# Fitting a minibinder to an RNA polymerase sigma factor

The surface in question, on an RNA polymerase sigma factor from an Acidobacteriota bacterium, is made of helices and their connecting loops. It includes an arginine-bearing helix near the N-terminus and, from the C-terminal half, a patch of nonpolar side chains bordered by charged ones.

Target sequence: MQIIGDSRQKEFEQLALIHLRALLRAAVRLARDVAIAEDLVQDAMLRAWRHFDRFQPGTNCKAWLFRIMLNCWTTRHQQIRQEAIQFFPEQYAENSDGERRPPTRFTAEEIQNSIDLLNEEYRTVLLLFAVEGFSCKEIAEILGIPIGTVMSRLSRARTMVKTDLSKREARYMKAKARL

Starting minibinder, 94 residues: SPNRPPTPADLEAIRDGMRFINNAPILFNAGLLPKEATARIIKDYLKDIDNIKVLEEIFEEVKEQVEEMDNPKLAKKQLKILDKVEKELIEELQ

Computed backbone of the complex, before any changes:
């Protein structure tokens, strides 16, 4: 571990720690588990501290931190991939909450479930674009993939979510027609 | 009372609200939902919250996240939606 002087430590705190909430928010969406997300962010911040002398001043620190965190995430899941790569089986919410009827369109829960059905690579691109607002060029740099791959993954993610939500609407309309 | 101090149940509602409120804006930002549907989904999710301070805290946190986006034009569009929904929810409690 390199010893960093007092002014360098303050620079890291000022540039990097302001993004902690954004990193944690994204980690929760990636891991879908708060404890795993907190551990991931902690590991990412320790790595960022260790390599802070490699950060180019005047460049996008948030993107640099996201690249570190996503590298940590990828490394953790290259060993054993039981839950992270395949499309999860569709699962319809049991209507045990009772009072809330399916709306005229979609509930927030139905949207979350549709996003959760995406494979990690598609979900990651969608979240970086739609939640964090990174451009496709920035996403390509963060993930270390060609921009064309980013654009195709984003297009596929949109199509998969649209298809899933259309299926949910069709089942609602079929059930309503039987009344 | 809508002005009561938050209870432990209210604090859990804040955590859940912050988790789910952004899902409709994700689809709006991806071009899959129009503005009106986005607003309706957010409002429907939060309509059962009857504490003004809880609503204000949820919207403050979510707006802060939106302001951190690397896309100012898209952030501005989302903030308008969030402001409208927040005003409507609070007015219904007063």

All structures and outcomes here are computed, not measured by experiment. Every mutation is in the binder, and each mutant is built on and compared with the parent, the best design so far. The first parent is the starting design, which cannot be placed on the target with confidence.

## The binder's first helix and its surroundings

The Asn22Tyr/Asn29Asp/Glu61Gln mutant is predicted to bind the target less avidly than the parent. It puts an aromatic ring and a negative charge on helix 1 and removes a charge from helix 3. Neither design docks reliably, so no contact explains the difference.

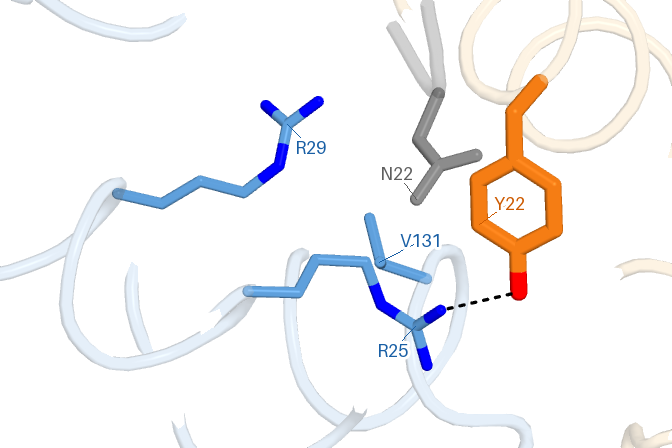
Asn22Tyr near target Arg25, Arg29 and Val131, with the old side chain gray, the new one orange and target residues blue. These views use one predicted model apiece and draw its polar contacts as dashes; some don't hold up in repeat predictions, and the text doesn't count them.

Predicted affinity after Phe20Ile/Ala30Lys stands below that of the parent. Helix 1 trades an aromatic ring for a smaller, branched side chain and gains a long, positively charged one. The placement stays uncertain, and the two effects cannot be separated.

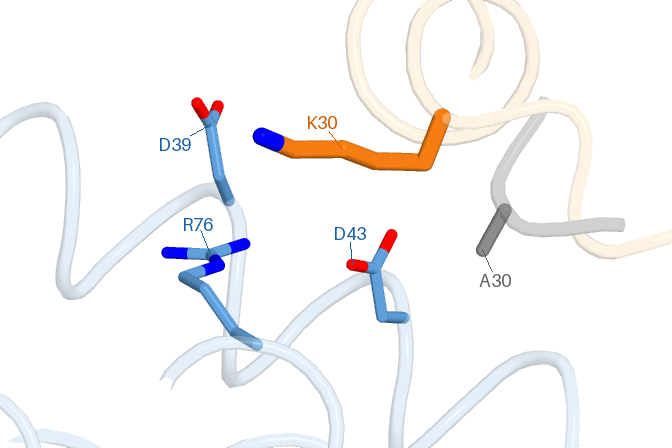
Ala30Lys with target Asp39, Asp43 and Arg76, the old binder overlaid on the new pose.

Asn23Met/Leu27Tyr/Tyr45Ala is expected to destabilize the complex. Helix 1 loses an amide and gains a bulky ring, while helix 2 loses a ring. No dependable binding mode emerges to show which matters.

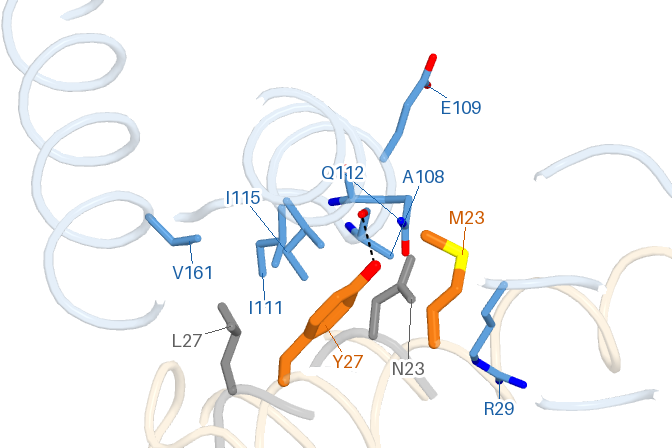
Asn23Met and Leu27Tyr near target Arg29, Ala108, Ile111 and Ile115.

All told, the Asn29Asp mutant binds more weakly in the model. Tried alone, this helix 1 mutation keeps the side chain's shape but swaps a hydrogen-bond donor for a negative charge. Either difference could matter, but there is no settled interface to check.

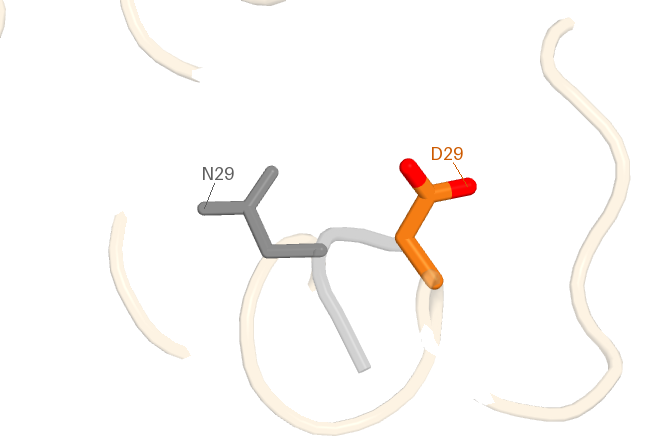
Asn29Asp, with the old binder overlaid on the new pose and no target residue close enough to draw.

The Leu32Tyr/Glu61Asp mutant is predicted to bind less avidly than the parent. It places a large ring with a polar tip in the loop after helix 1 and shortens an acid in helix 3. Its position on the target remains unresolved.

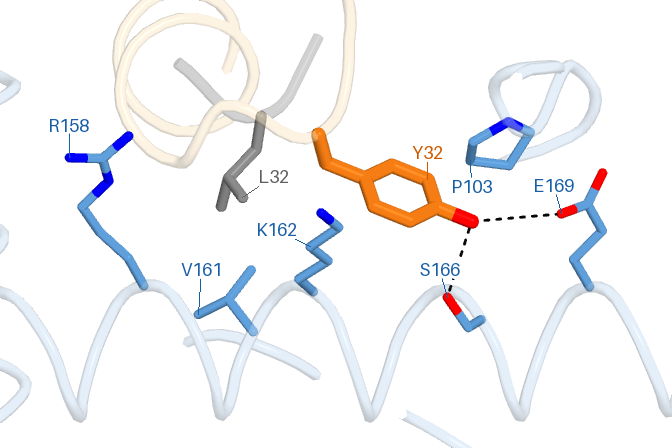
Leu32Tyr near target Arg158, Val161 and Lys162.

Computed affinity after Asn23Phe/Ala30Lys/Glu68Gly falls below the parent's. Helix 1 gains bulk and positive charge, and helix 3 exchanges an acid for glycine, which tends to loosen helices. That is one possible cost, though no trustworthy contacts are available.

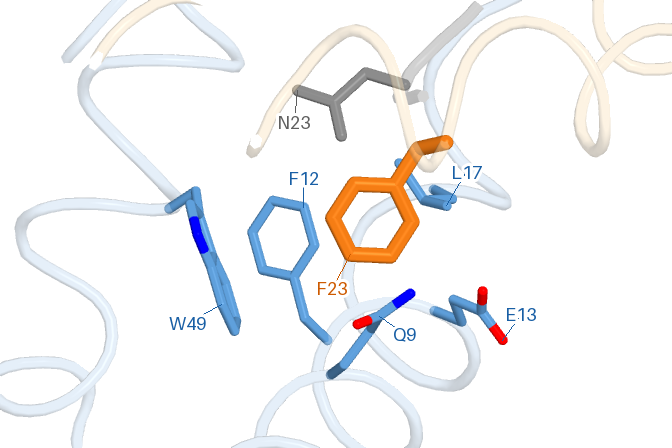
Asn23Phe with target Phe12, Leu17 and Trp49, the old binder overlaid on the new pose.

## The binder's loops and the neighboring helices

Met69Asn destabilizes the modelled complex. A flexible, nonpolar side chain in the loop after helix 3 becomes short and polar. The binder still finds no definite seat, leaving the cause open.

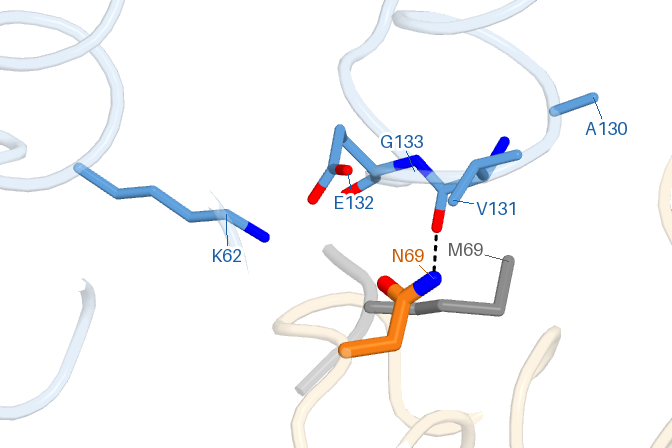
Met69Asn near target Lys62, Val131 and Glu132.

Overall, the Leu32Arg mutant is expected to bind more weakly. This time the loop leucine gives way to a long, charged side chain, with nothing else altered. The position may prefer a compact nonpolar group, although no reliable pose confirms it.

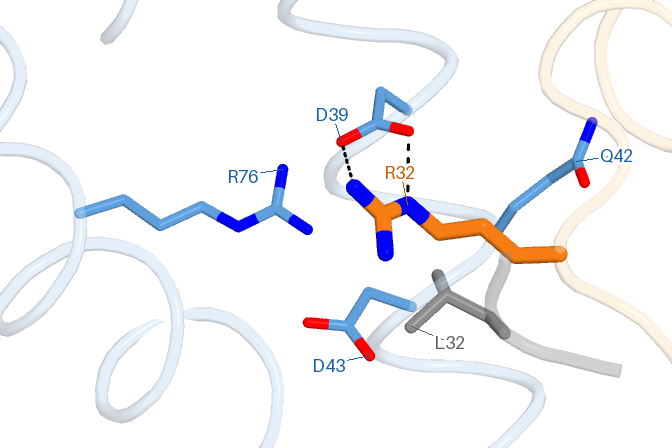
Leu32Arg with target Asp39, Gln42 and Asp43, the old binder overlaid on the new pose.

The Leu27Phe/Leu32Phe mutant is likely, by prediction, to bind less avidly than the parent. Both positions, in helix 1 and the following loop, stay nonpolar but become larger and more rigid. Extra hydrophobic bulk here does not settle the docking.

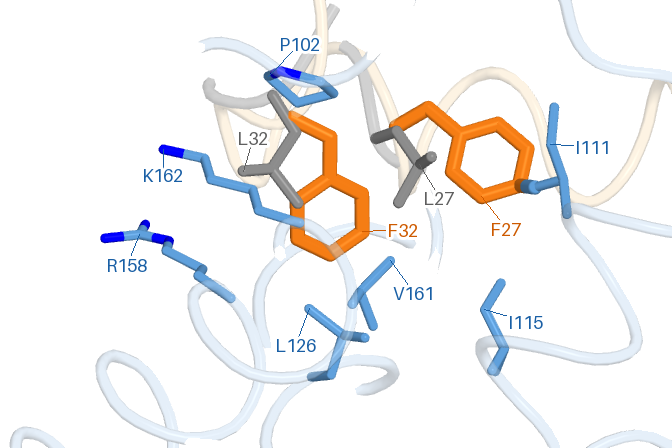
Leu27Phe and Leu32Phe near target Ile111, Ile115, Arg158 and Val161.

Predicted affinity after Ala30Lys alone lies below that of the parent. This helix 1 lysine appeared in two earlier combinations and now proves unfavorable by itself. With the orientation still in doubt, no particular clash or repulsion can be blamed.

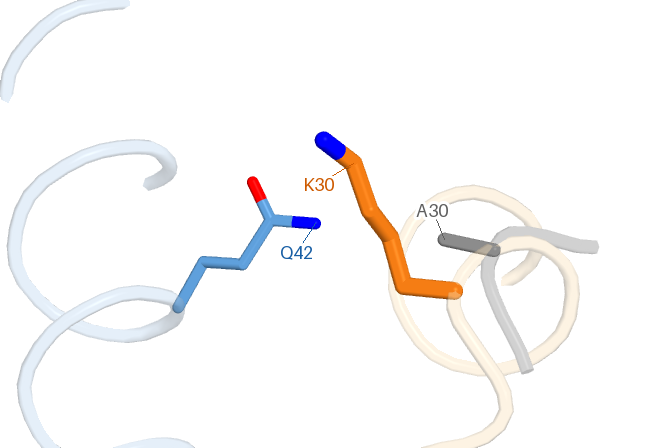
Ala30Lys with target Gln42, the old binder overlaid on the new pose.

Glu68Ser is computed to destabilize the complex. Like the earlier glycine, serine removes both reach and negative charge from the end of helix 3. An acid may be useful here, but neither design offers dependable contacts as evidence.

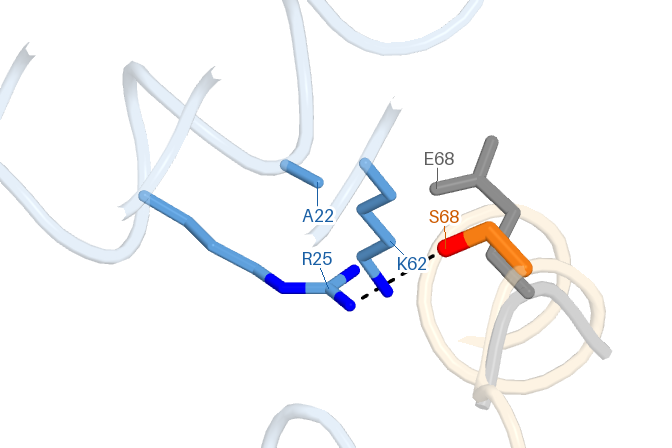
Glu68Ser near target Ala22, Arg25 and Lys62.

On balance, the Asp44Gln mutant has weaker predicted binding. An acid on helix 2 becomes a longer, neutral amide, and the binder's placement remains ambiguous.

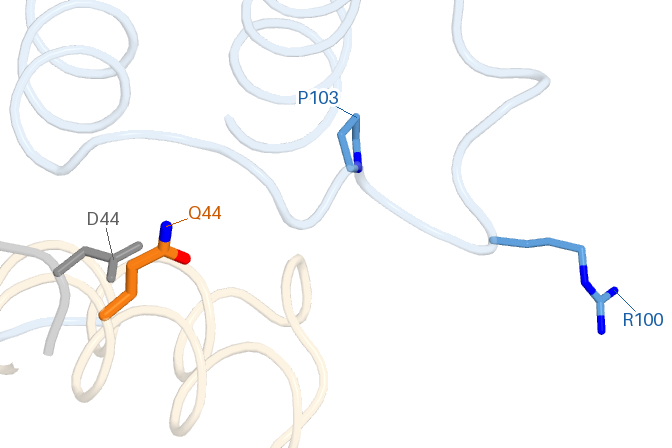
Asp44Gln near target Arg100 and Pro103.

The Asp44Asn/Asn71His mutant is expected to bind less avidly than the parent. Position 44 loses its charge while keeping its size, and the loop after helix 3 gains an imidazole ring. Both mutants at 44 discard the acid, a possible common cause, but neither docks convincingly. The starting design is still the parent.

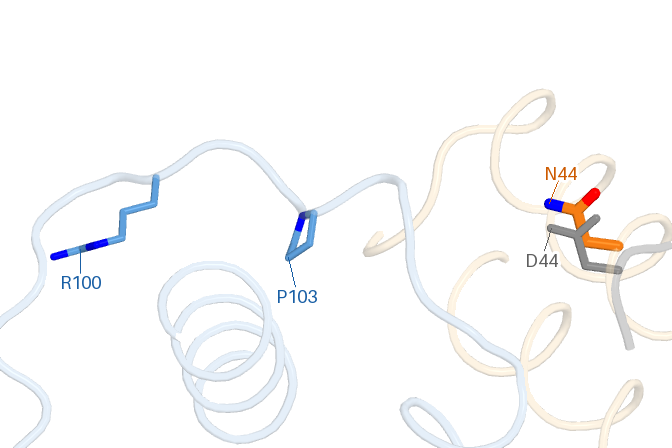
Asp44Asn near target Arg100 and Pro103.

## The target's nonpolar patch and nearby arginines

Predicted affinity after Ala24Phe/Leu33Tyr stands above that of the parent. The binder now takes up a well-defined position, with its loop residue Tyr33 resting against target Phe106. The binder's Phe24, in helix 1, makes no consistent contact with the target.

Two aromatic rings can bury considerable surface against each other, so this pairing may help seat the binder. The mutations arrive together, however, and neither can take sole credit. This mutant becomes the parent.

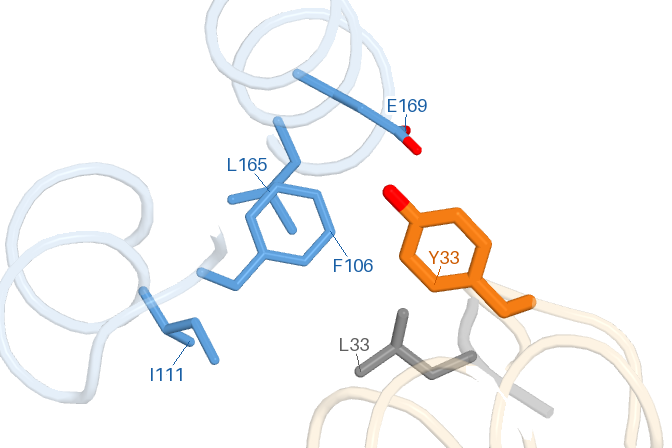
Leu33Tyr near target Phe106, Ile111 and Leu165.

Leu27Ile/Glu64Gln/Glu68Lys is predicted to destabilize the complex severely. In the parent, binder Leu27 lies against target Ile111. On binder helix 3, Glu64 forms a salt bridge with target Arg21, and Glu68 pairs with both Arg21 and Arg25. The mutant no longer has a reliable placement.

Neutralizing one acid and reversing the other's charge probably removes the attraction to these arginines and adds repulsion. Isoleucine, which branches closer to the backbone than leucine, may also fit less well. The parent is kept.

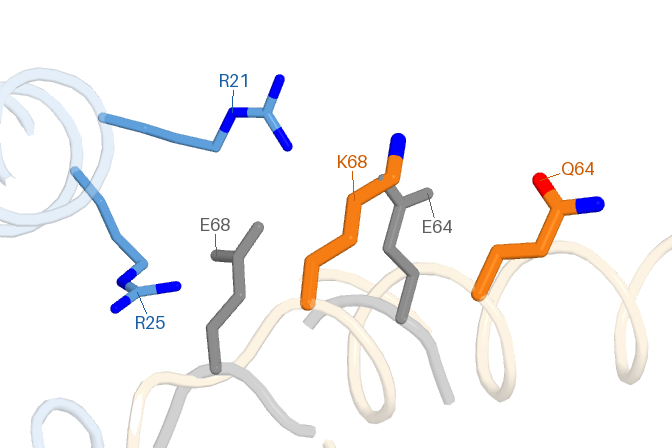
Glu64Gln and Glu68Lys with target Arg21 and Arg25.

All told, the Asn23Ala mutant binds more weakly in the prediction. The parent's Asn23, in helix 1, hydrogen-bonds to target Arg29 and to the backbone of target Ala108, and also touches target Ile111. With alanine, the docking becomes uncertain again.

An amide can both accept and donate hydrogen bonds, letting it link two parts of the target. Alanine cannot do this, and neither could the methionine and phenylalanine tried here earlier. Asn23 stays.

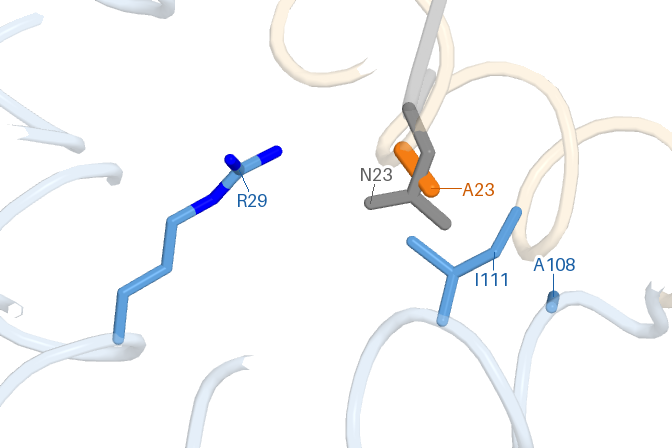
Asn23Ala with target Arg29, Ala108 and Ile111.

The Pro25Phe mutant is predicted to bind far more avidly than the parent. Binder Pro25 only grazed target Ala130 and Val131, and its replacement has no lasting target contact. Elsewhere, binder Phe24 now meets target Ile111. The backbone of binder Asn22 loses its hydrogen bond to target Arg29, and binder Tyr33 and Ile41 both leave target Phe106.

These contacts do not readily explain so large a gain. Proline lacks the backbone NH that a helix uses for hydrogen bonding, so replacing it may let helix 1 adopt a better-fitting shape. Pro25Phe is carried into the new parent.

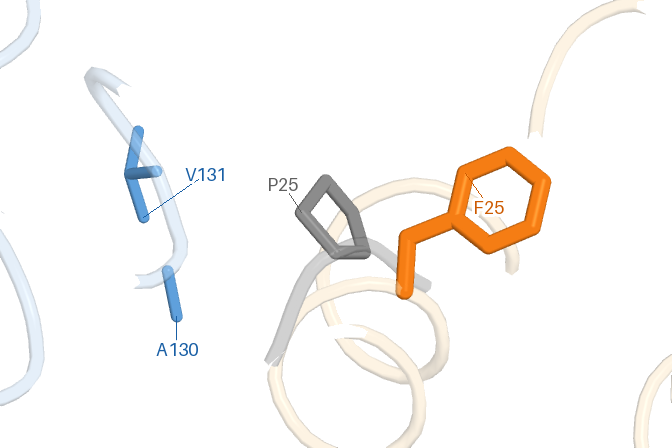
Pro25Phe near target Ala130 and Val131.

## The edge around target Lys62 and Phe134

Computed affinity after Glu68Asp/Asp70Gln/Asn71Asp stands above that of the parent. At the end of binder helix 3, the shorter Asp68 keeps the salt bridge to target Arg25 and gives up the one to Arg21. Its backbone gains a hydrogen bond to target Lys62.

In the next loop, binder Asp70 sat close to the like charge of target Glu138. Gln70 removes that pairing, hydrogen-bonds to target Lys62, and nestles against Lys62 and Gly133. It retains the contact with target Phe134 and the main-chain hydrogen bond with target Glu132. Binder position 71 touches target Gly133 both before and after.

Relieving repulsion while adding hydrogen bonds is a plausible source of the gain, though no mutant isolates any of the three changes. All are kept.

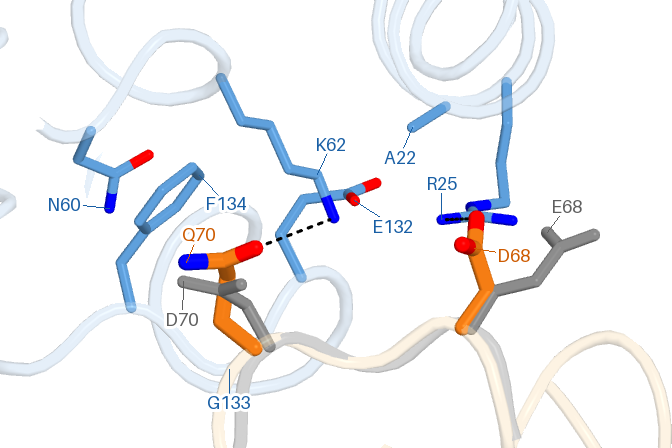
Glu68Asp and Asp70Gln with target Arg25, Lys62, Glu132, Gly133 and Phe134.

## The assembled interface

The best design overall carries Ala24Phe/Pro25Phe/Leu33Tyr/Glu68Asp/Asp70Gln/Asn71Asp. It has a confidently modelled interface and is predicted to bind far better than the starting design.

Final sequence: SPNRPPTPADLEAIRDGMRFINNFFILFNAGLYPKEATARIIKDYLKDIDNIKVLEEIFEEVKEQVEDMQDPKLAKKQLKILDKVEKELIEELQ

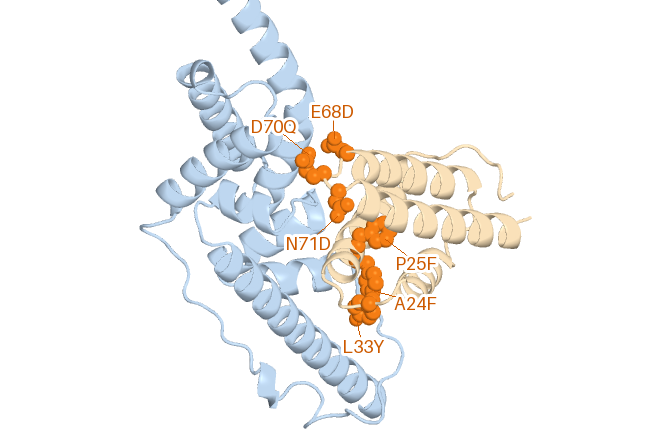
The whole final complex, with the target pale blue, the binder pale orange and side chains that differ from the start as orange spheres.

The predictions favor a nonpolar face on binder helix 1. Binder Phe20, Phe24 and Leu27 gather around target Ile111, with Leu27 also reaching Leu165. Binder Ile26 covers target Ile115, Leu126, Ala130 and Val131. In the adjoining loop, binder Leu32 lies against target Arg158, Val161 and Lys162. Neutral amides complete this face: binder Asn23 links target Arg29 with the Ala108 backbone, and binder Asn29 hydrogen-bonds to the backbone of target Ala130.

Around the end of helix 3, the predictions favor acids at binder positions 64 and 68, facing target Arg21 and Arg25. They also favor a neutral hydrogen-bonding side chain at 70, beside target Lys62 and Phe134.

The computed results argue against proline at binder position 25, stripping the amide from 23 and removing the acid from 68. More tentatively, they discourage an acid at 70, near target Glu138. Asn29Asp, Ala30Lys, Leu32Arg, Asp44Gln and Met69Asn are each disfavored too, though only in the starting design, whose placement is uncertain.